Recognition of a polymer-forming cytoskeletal protein by a minibinder

The target is a polymer-forming cytoskeletal protein from Rhodobacterales, and the binder is a 64-residue miniprotein. Nothing here is measured in a laboratory: every structure and outcome is a computed prediction.

Target sequence: MAHIRTKKELYERELTPAEEQLIEACQKGEFCQLGDGELPPEGTPDPSRHVRADVLRYLILGGCDDCIVDDIGVWVEGAHVTGTLDLDFTTTRGAIRMHNSRFKERIDCEQTKCRQLDLNGSDLQGLRGQAMKVTGNVFLQEITTHATIDLRSATIGGQLNCKKATFEVAEKAEPEASEISPSKRKGQM

Starting binder: KKLKYKAEELTIGTGKTVNVLIYAEPNRLVIEFNGKEYVVNPNETLIISDDDDGLILTIKAEEE

Co-folded model of the target and the binder:
């Protein structure tokens, strides 16, 4: 699985308007409101809201020398994220604050190290956070999730807060536990 | 009719290692926390306060 590592690779993707807005905000250390900042509806993402997971990952990890993300990390609301956000075995820059955002796929954070994970108001397809290390808080307030929240063996320096969260049954069977094993990945993305 | 499980409160404030797995099944919500299993059935309200491990839990099944 190839990840974006350079500014050249980032821009070869023909970025969406949302991605352009988010990149600019991250470089300036500013909050990014996509659209009206409310949870995007299901279905095909509006380009003003559409952030692909590989682009998001690049920003969460701090960008590169030619496109440096501010120390505060990613701070966005109203994103419609496609693709699997794969942060397995990474250390992120700053906090991950994504409010009122819709994730079309699971978030993978196995052994991820980060300062804070704040997904308040978001719609999730589960979170695989086995052995995740968060120095601050994990905020999942007012989320809706359609699959498992897995924080087995995680370390959370502050609190895990799921106040007013809604847990719904997955509409399809969950994959076997080994599907996302790094040694068994099929290069999907 | 579709069951969903709304957690008015579900907070763990430990500052340490946790083992948490939260998932919904058609007829129950399951929270596995540090080797203990907490189950919320339809039309049930589960309240746990001041657990020794810092678990605060108020969960109710809602039918849509």
């Amino acid at each position: 699985m190839a990840h974006i590592r350079t500014k050249k690779e980032l821009y070869e993707r023909e970025l969406t308007p949302a991605e352009e807005q988010l990149i600019e905000a991250c470089q300036k250390g500013e909050f990014c409101q996509l659209g009206d900042g409310e949870l995007p509806p299901e279905g095909t993402p509006d380009p003003s809201r559409h952030v692909r997971a590989d682009v998001l990952r690049y920003l969460i990890l701090g960008g590169c020398d030619d496109c440096i993300v501010d120390d505060i990390g990613v701070w966005v609301e109203g994103a419609h994220v496609t693709g699997t956000l794969d942060l397995d075995f990474t250390t992120t820059r700053g906090a991950i604050r994504m409010h009122n955002s819709r994730f079309k796929e699971r978030i993978d954070c196995e052994q991820t190290k980060c300062r804070q994970l704040d997904l308040n108001g978001s719609d999730l397809q589960g979170l695989r956070g086995q052995a995740m290390k968060v120095t601050g808080n994990v905020f999942l307030q007012e989320i809706t999730t359609h699959a498992t929240i897995d924080l087995r063996s995680a370390t959370i320096g502050g609190q895990l807060n799921c106040k007013k969260a809604t847990f719904e049954v997955a509409e399809k069977a969950e994959p076997e536990a080994s599907e996302i094993s790094p040694s068994k990945r099929k290069g999907q993305m | 009719k579709k069951l969903k499980y709304k957690a008015e409160e579900l907070t763990i404030g430990t500052g340490k290692t946790v083992n948490v797995l939260i998932y919904a099944e058609p007829n129950r919500l399951v929270i596995e926390f540090n080797g203990k299993e907490y189950v919320v059935n339809p039309n049930e309200t589960l309240i746990i306060s001041d657990d020794d491990d810092g678990l605060i839990l108020t969960i109710k099944a809602e039918e849509e």

The site runs from Thr145 to Lys172 of the target and consists mostly of β-strands. The binder's first strand pairs with the target backbone between Leu160 and Phe167, and its second between Ile149 and Ile156. Throughout, residues numbered up to 64 are the binder's and higher numbers are the target's. Each round makes one or more swaps in the best design so far, called the reference.

Round 1. Phenylalanine in place of Leu10: predicted binding improves greatly over the reference. Both residues, in the first strand, form a backbone hydrogen bond with the target's Cys162 and rest against Cys162 and Phe167. Elsewhere, Ile22 gains contact with Ile149, and Thr17 hydrogen-bonds to Thr155. Since position 10 keeps its partners, the likely explanation is that the broader ring fills this nonpolar space better. Phe10 is carried forward.

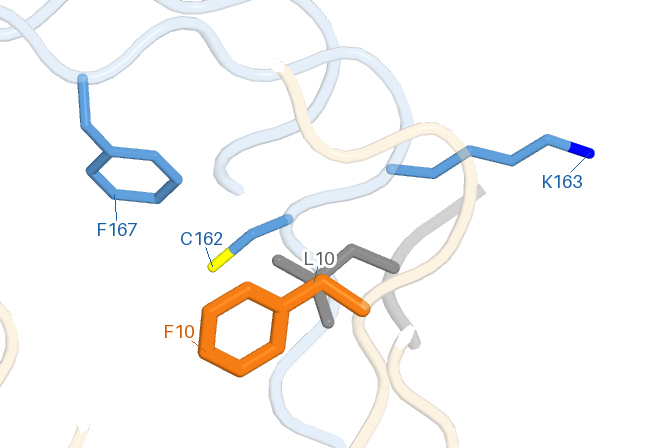
Phenylalanine in place of Leu10 near the target's Cys162, Lys163 and Phe167, with the old side chain gray, the new one orange and target residues blue. These views use one predicted model apiece and draw its polar contacts as dashes; only those that persist from model to model count as bonds in the text.

Round 2. Following glutamate in place of Leu3 and phenylalanine in place of Tyr38, predicted binding is sharply reduced. Leu3, in the first strand, only grazes the target's Val169, and Tyr38, in the fourth, has no lasting contact. The variant cannot be placed reliably on the target, so contacts do not explain the loss, and neither swap can be singled out. Both are dropped.

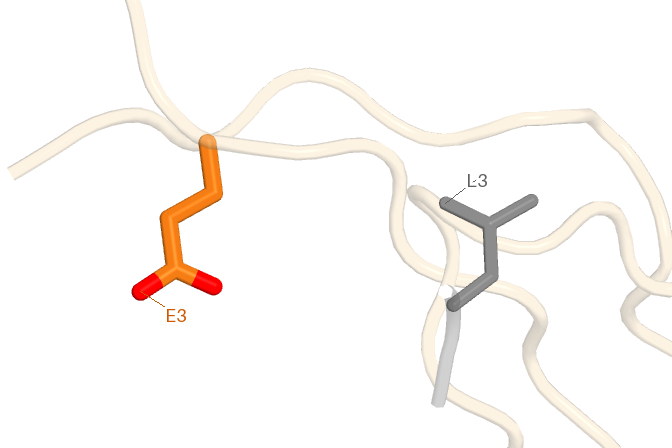
Glutamate in place of Leu3, overlaid on the reference pose, with no target residue near enough to draw.

Round 3. Given leucine in place of Ala7 and histidine in place of Thr11, expected binding is much diminished. Leu7 keeps alanine's backbone bonds to Lys164 and Ala165 and adds side-chain contact with Ala165 and Phe167. His11 touches Asn161, as threonine does, and hydrogen-bonds to Gln159. However, Phe10 leaves Phe167 for Leu160, and the contacts gained in round 1 disappear. Leucine may crowd the aromatic ring out, although these first-strand swaps are not tested separately. Neither is kept.

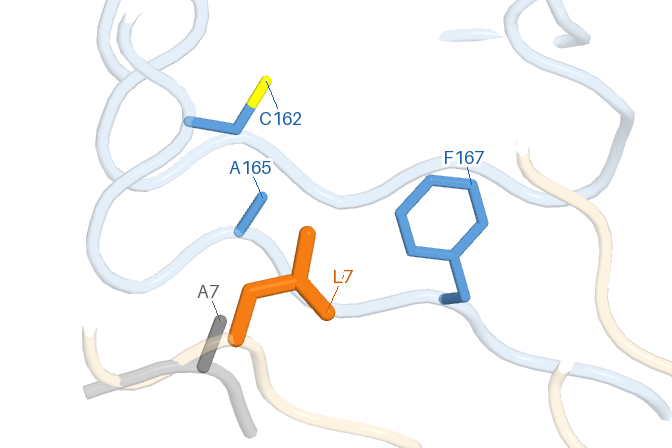
Leucine in place of Ala7, beside the target's Cys162, Ala165 and Phe167.

Round 4. With glutamine in place of Ala24, predicted binding comes out about equal to the reference. Alanine, late in the second strand, lies against Glu168 and Val169. Glutamine keeps Val169, reaches Ala147 and hydrogen-bonds to the backbone of Glu168. Leu3 gains a backbone bond to Val169, but Val18 loses Ala154 and Leu21 loses Thr148. Gains and losses appear to cancel, and the reference stands.

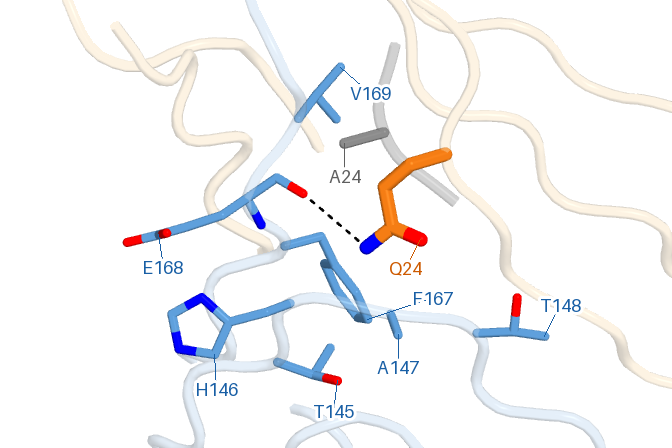
Glutamine in place of Ala24, among target residues including Ala147, Glu168 and Val169.

Round 5. Tryptophan in place of Ile22: predicted binding deteriorates severely. Isoleucine, in the second strand, pairs with the backbone of the target's Ile149 and nestles against Ile149 and Phe167. With tryptophan, no dependable arrangement of the complex emerges. The large, rigid indole is probably too much for a space suited to a compact aliphatic group. Ile22 stays.

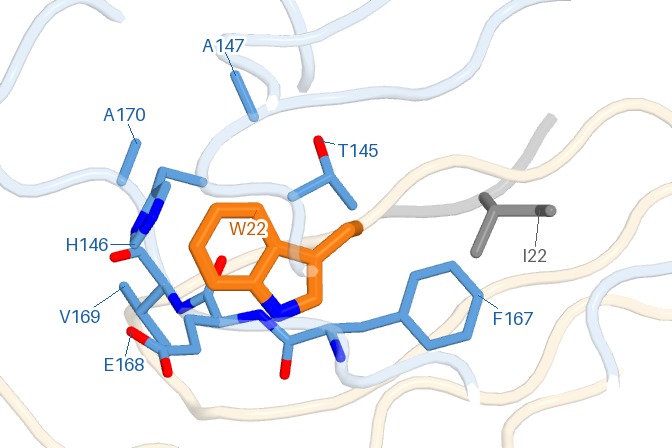
Tryptophan in place of Ile22, overlaid on the reference pose near the target's Ala147, Phe167 and Val169.

Round 6. Following tyrosine in place of Thr11 and leucine in place of Tyr23, predicted binding is essentially unaltered. Position 11 trades Asn161 for Gln159, while Leu23 preserves tyrosine's contact with Thr148. Leu3 engages Val169 and Glu171, but Gly15 and Asn19 lose hydrogen bonds to Ile156 and Ser153. The result suggests that a nonpolar side chain can serve at position 23 without being aromatic. Neither swap is adopted.

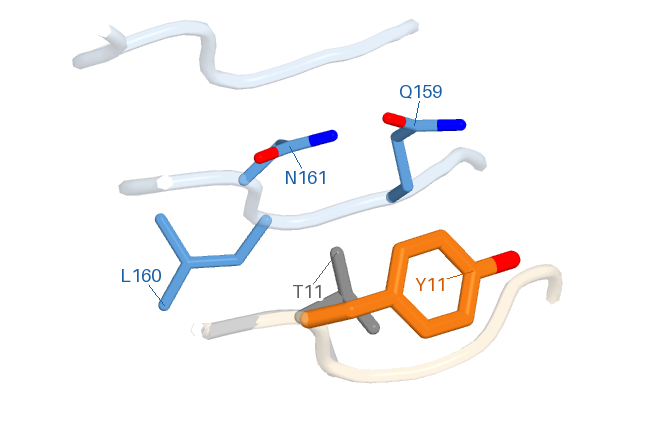
Tyrosine in place of Thr11, beside the target's Gln159, Leu160 and Asn161.

Round 7. Given serine in place of Tyr23, expected binding is diminished. This second-strand position no longer holds Thr148 or any other target residue, and the binder settles differently, with Asn19 losing a hydrogen bond to Ser153. Serine seems too short and polar to cover the threonine as tyrosine and leucine do. Tyr23 remains.

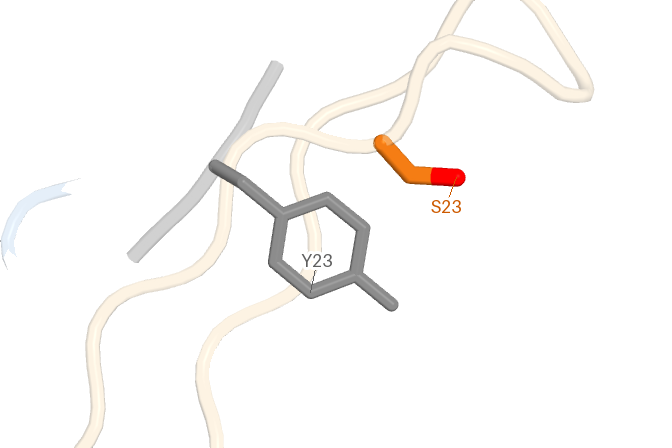
Serine in place of Tyr23, with the old binder overlaid on the new pose and no target residue near enough to draw.

Round 8. With leucine in place of Val20 and glutamine in place of Ala24, predicted binding comes out stronger than for the reference. Position 20, midway along the second strand, keeps its backbone bonds to Leu151 and Arg152, but its side chain now meets Leu151 instead of Leu160. Gln24 repeats its contacts from round 4. The binder repositions, with Lys1 and Leu3 pairing with the backbone of Glu171 and Val169. Because glutamine alone is neutral, leucine's longer nonpolar reach is the likelier cause, though the swaps may cooperate. Both enter the reference.

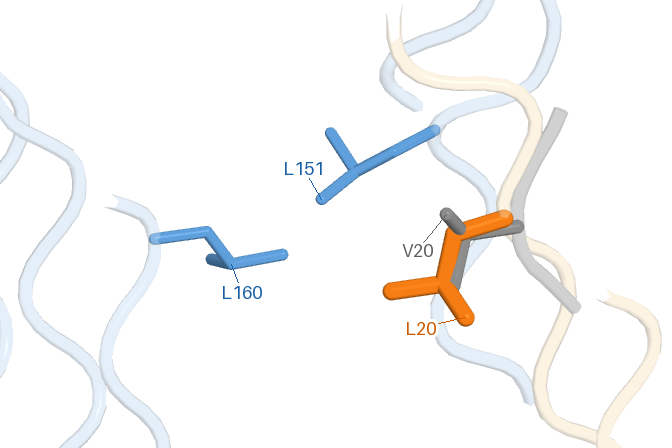
Leucine in place of Val20, near the target's Leu151 and Leu160.

Round 9. Aspartate in place of Asn27: predicted binding deteriorates. In the reference, this loop asparagine hydrogen-bonds to the backbone of Ala170 and Lys172 and leans on Glu171. Aspartate sustains none of these contacts, and Leu3 also loses Glu171. Although similar in shape, it lacks the amide's hydrogen-bond donor and carries a negative charge that Glu171 may repel. Asn27 is retained.

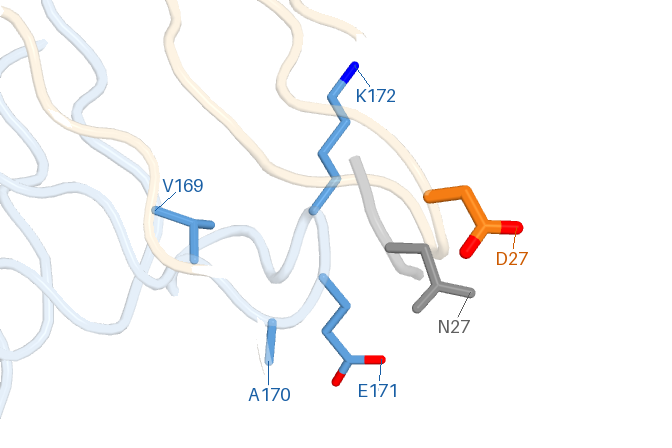
Aspartate in place of Asn27, beside the target's Val169, Ala170, Glu171 and Lys172.

Round 10. Following valine in place of Leu3 and leucine in place of Phe10, predicted binding is reduced. Both positions keep their partners: Val169 and Glu171 for the first, Cys162 and Phe167 for the second. Yet Ile22 loses Ile149, and Gly15 its backbone bond to Ile156. Round 1 makes removal of the aromatic ring the likelier cause, but valine may contribute. The reference is unchanged.

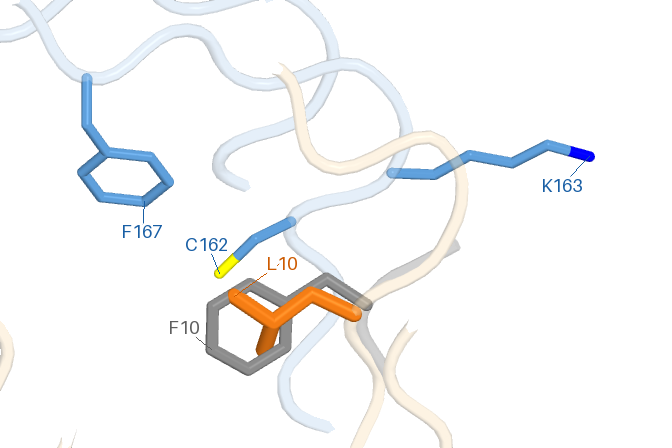
Leucine in place of Phe10, near the target's Cys162, Lys163 and Phe167.

Round 11. Given arginine in place of Tyr5, expected binding is diminished. The first-strand backbone bond to Phe167 survives, but the ring's contact with Val169 is lost, and neighbouring Lys4 and Lys6 come away from Glu168 and Lys164. A flexible, charged side chain is presumably a poorer cover for valine than a flat ring. Tyr5 stays.

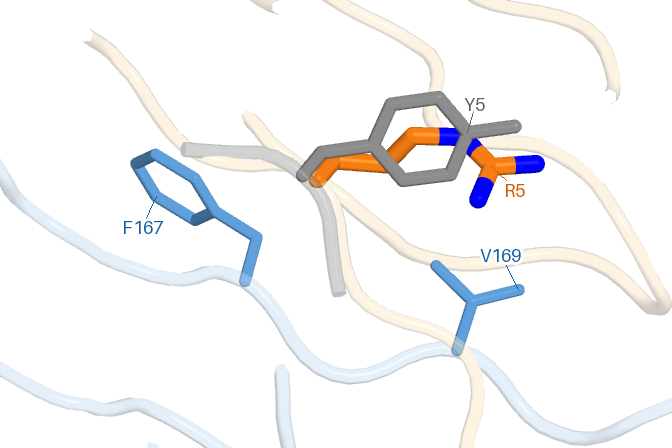
Arginine in place of Tyr5, near the target's Phe167 and Val169.

Round 12. With methionine in place of Lys1, predicted binding comes out about equal to the reference. Either terminal residue forms a backbone bond with Glu171 and lies against it. The positive charge therefore seems dispensable, even beside an acidic partner. Lys1 is left in place.

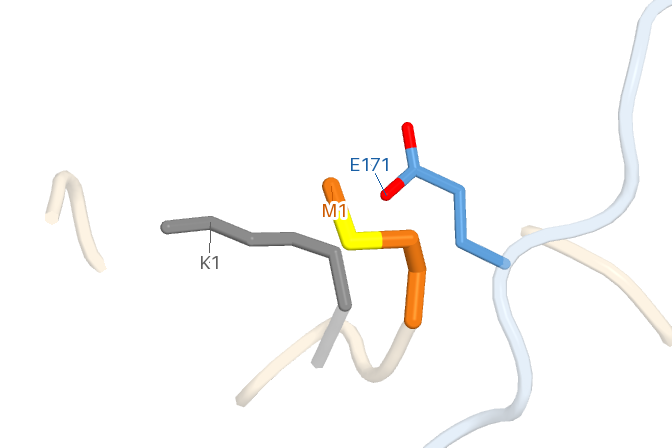
Methionine in place of Lys1, beside the target's Glu171.

Round 13. Methionine in place of Lys1 and glutamate in place of Tyr23: predicted binding deteriorates. Met1 again preserves the Glu171 contacts, so round 12 points to the glutamate, which only brushes Thr148 and Met189. Gln24 gains hydrogen bonds to the backbone of Thr145, Ala147 and Thr148, without making up the loss. Like serine, glutamate apparently lacks the nonpolar bulk that suits Thr148. Both swaps are dropped.

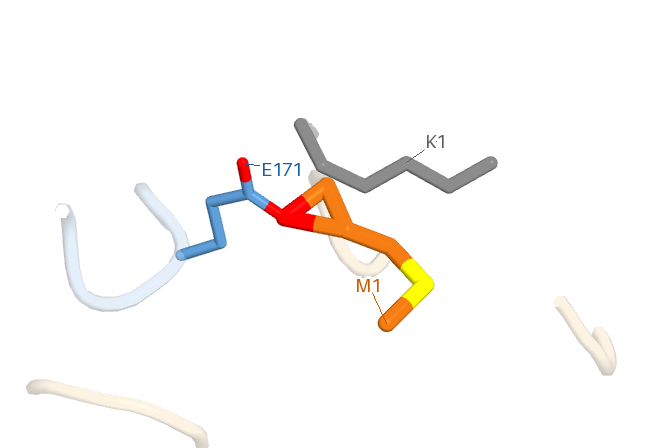
Methionine in place of Lys1, shown with the target's Glu171.

Round 14. Following tyrosine in place of Ile59, predicted binding is greatly reduced. Isoleucine reaches the target's Phe167 from the binder's sixth strand, whereas tyrosine finds no stable partner. Leu20 and Ile22 lose Leu151 and Ile149, and Glu64 comes close to the like-charged Glu168. The bulkier, hydroxyl-bearing ring probably disturbs the whole nonpolar cluster. Ile59 remains.

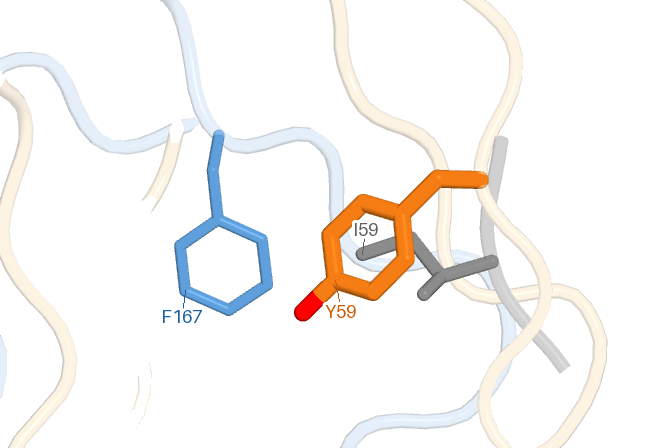
Tyrosine in place of Ile59, near the target's Phe167.

Round 15. Given methionine in place of Lys1 and serine in place of Thr14, expected binding is about the same. Met1 behaves as before. In the turn between the first two strands, threonine touches Ile156 and forms a backbone bond with Gly158, while serine merely rests against Gly158. Thr17 also loses Ser153. These contacts seem to contribute little, and the reference stands.

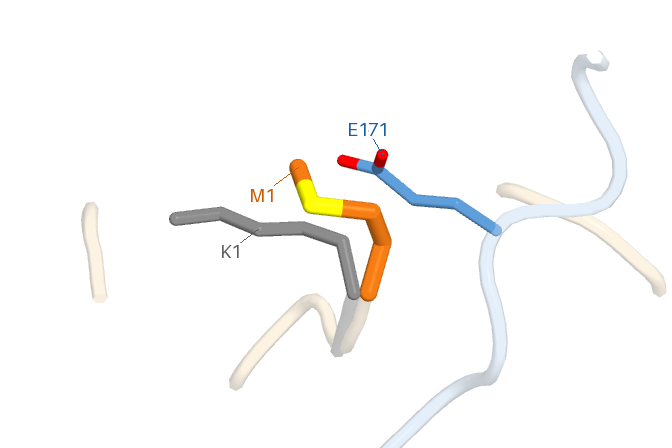
Methionine in place of Lys1, next to the target's Glu171.

Round 16. With leucine in place of Lys1 and alanine in place of Leu20, predicted binding comes out far weaker than for the reference. Leu1 lets go of Glu171. Ala20 keeps the backbone bonds to Leu151 and Arg152 but loses side-chain contact with Leu151. A cavity at position 20 would fit round 8, though Leu1 is untested alone and may share responsibility. Neither swap is kept.

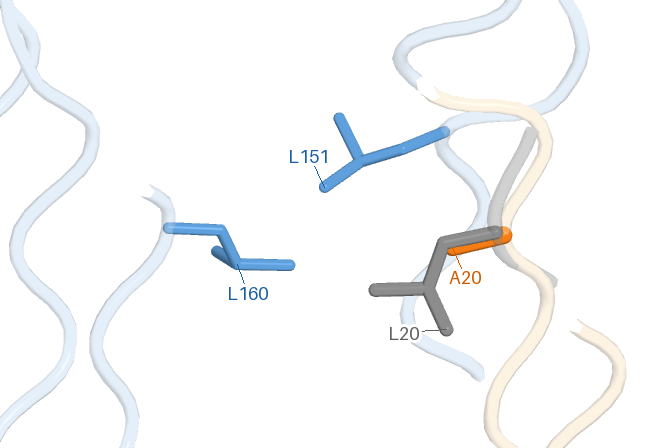
Alanine in place of Leu20, near the target's Leu151 and Leu160.

The best design overall comes from round 8. It differs from the start by Phe10, Leu20 and Gln24, and is predicted to bind far better, with a confidently modelled interface.

Final binder: KKLKYKAEEFTIGTGKTVNLLIYQEPNRLVIEFNGKEYVVNPNETLIISDDDDGLILTIKAEEE

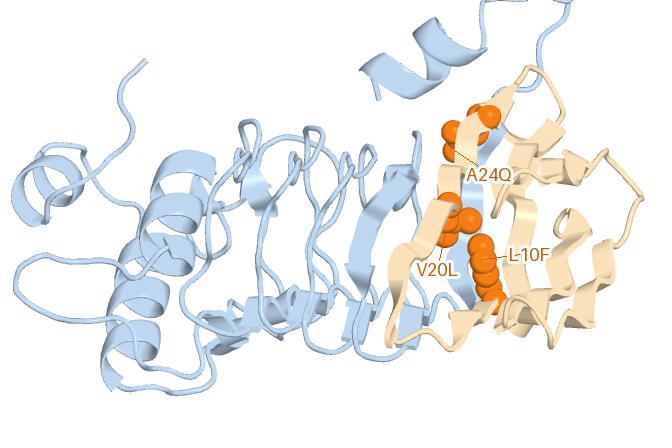
The final complex, with the target pale blue, the binder pale orange and the side chains that differ from the start as orange spheres.

The predictions favor a binder that pairs two strands with the target's backbone and fits nonpolar side chains closely between them. On the binder, that means an aromatic ring at position 10 against the target's Cys162 and Phe167, leucine at 20 against Leu151, and isoleucines at 22 and 59 around Phe167. At the margins, they favor tyrosine at 5 against Val169, a sizeable nonpolar group at 23 against Thr148, and a neutral amide at 27 beside Glu171. Glutamine at 24 is compatible, and positions 1 and 14 tolerate methionine and serine respectively.

The predictions disfavor large rings at 22 or 59, arginine at 5, serine or glutamate at 23, and aspartate at 27. Less certainly, since the evidence comes from paired swaps, they also disfavor enlarging Ala7 or shrinking Leu20 to alanine.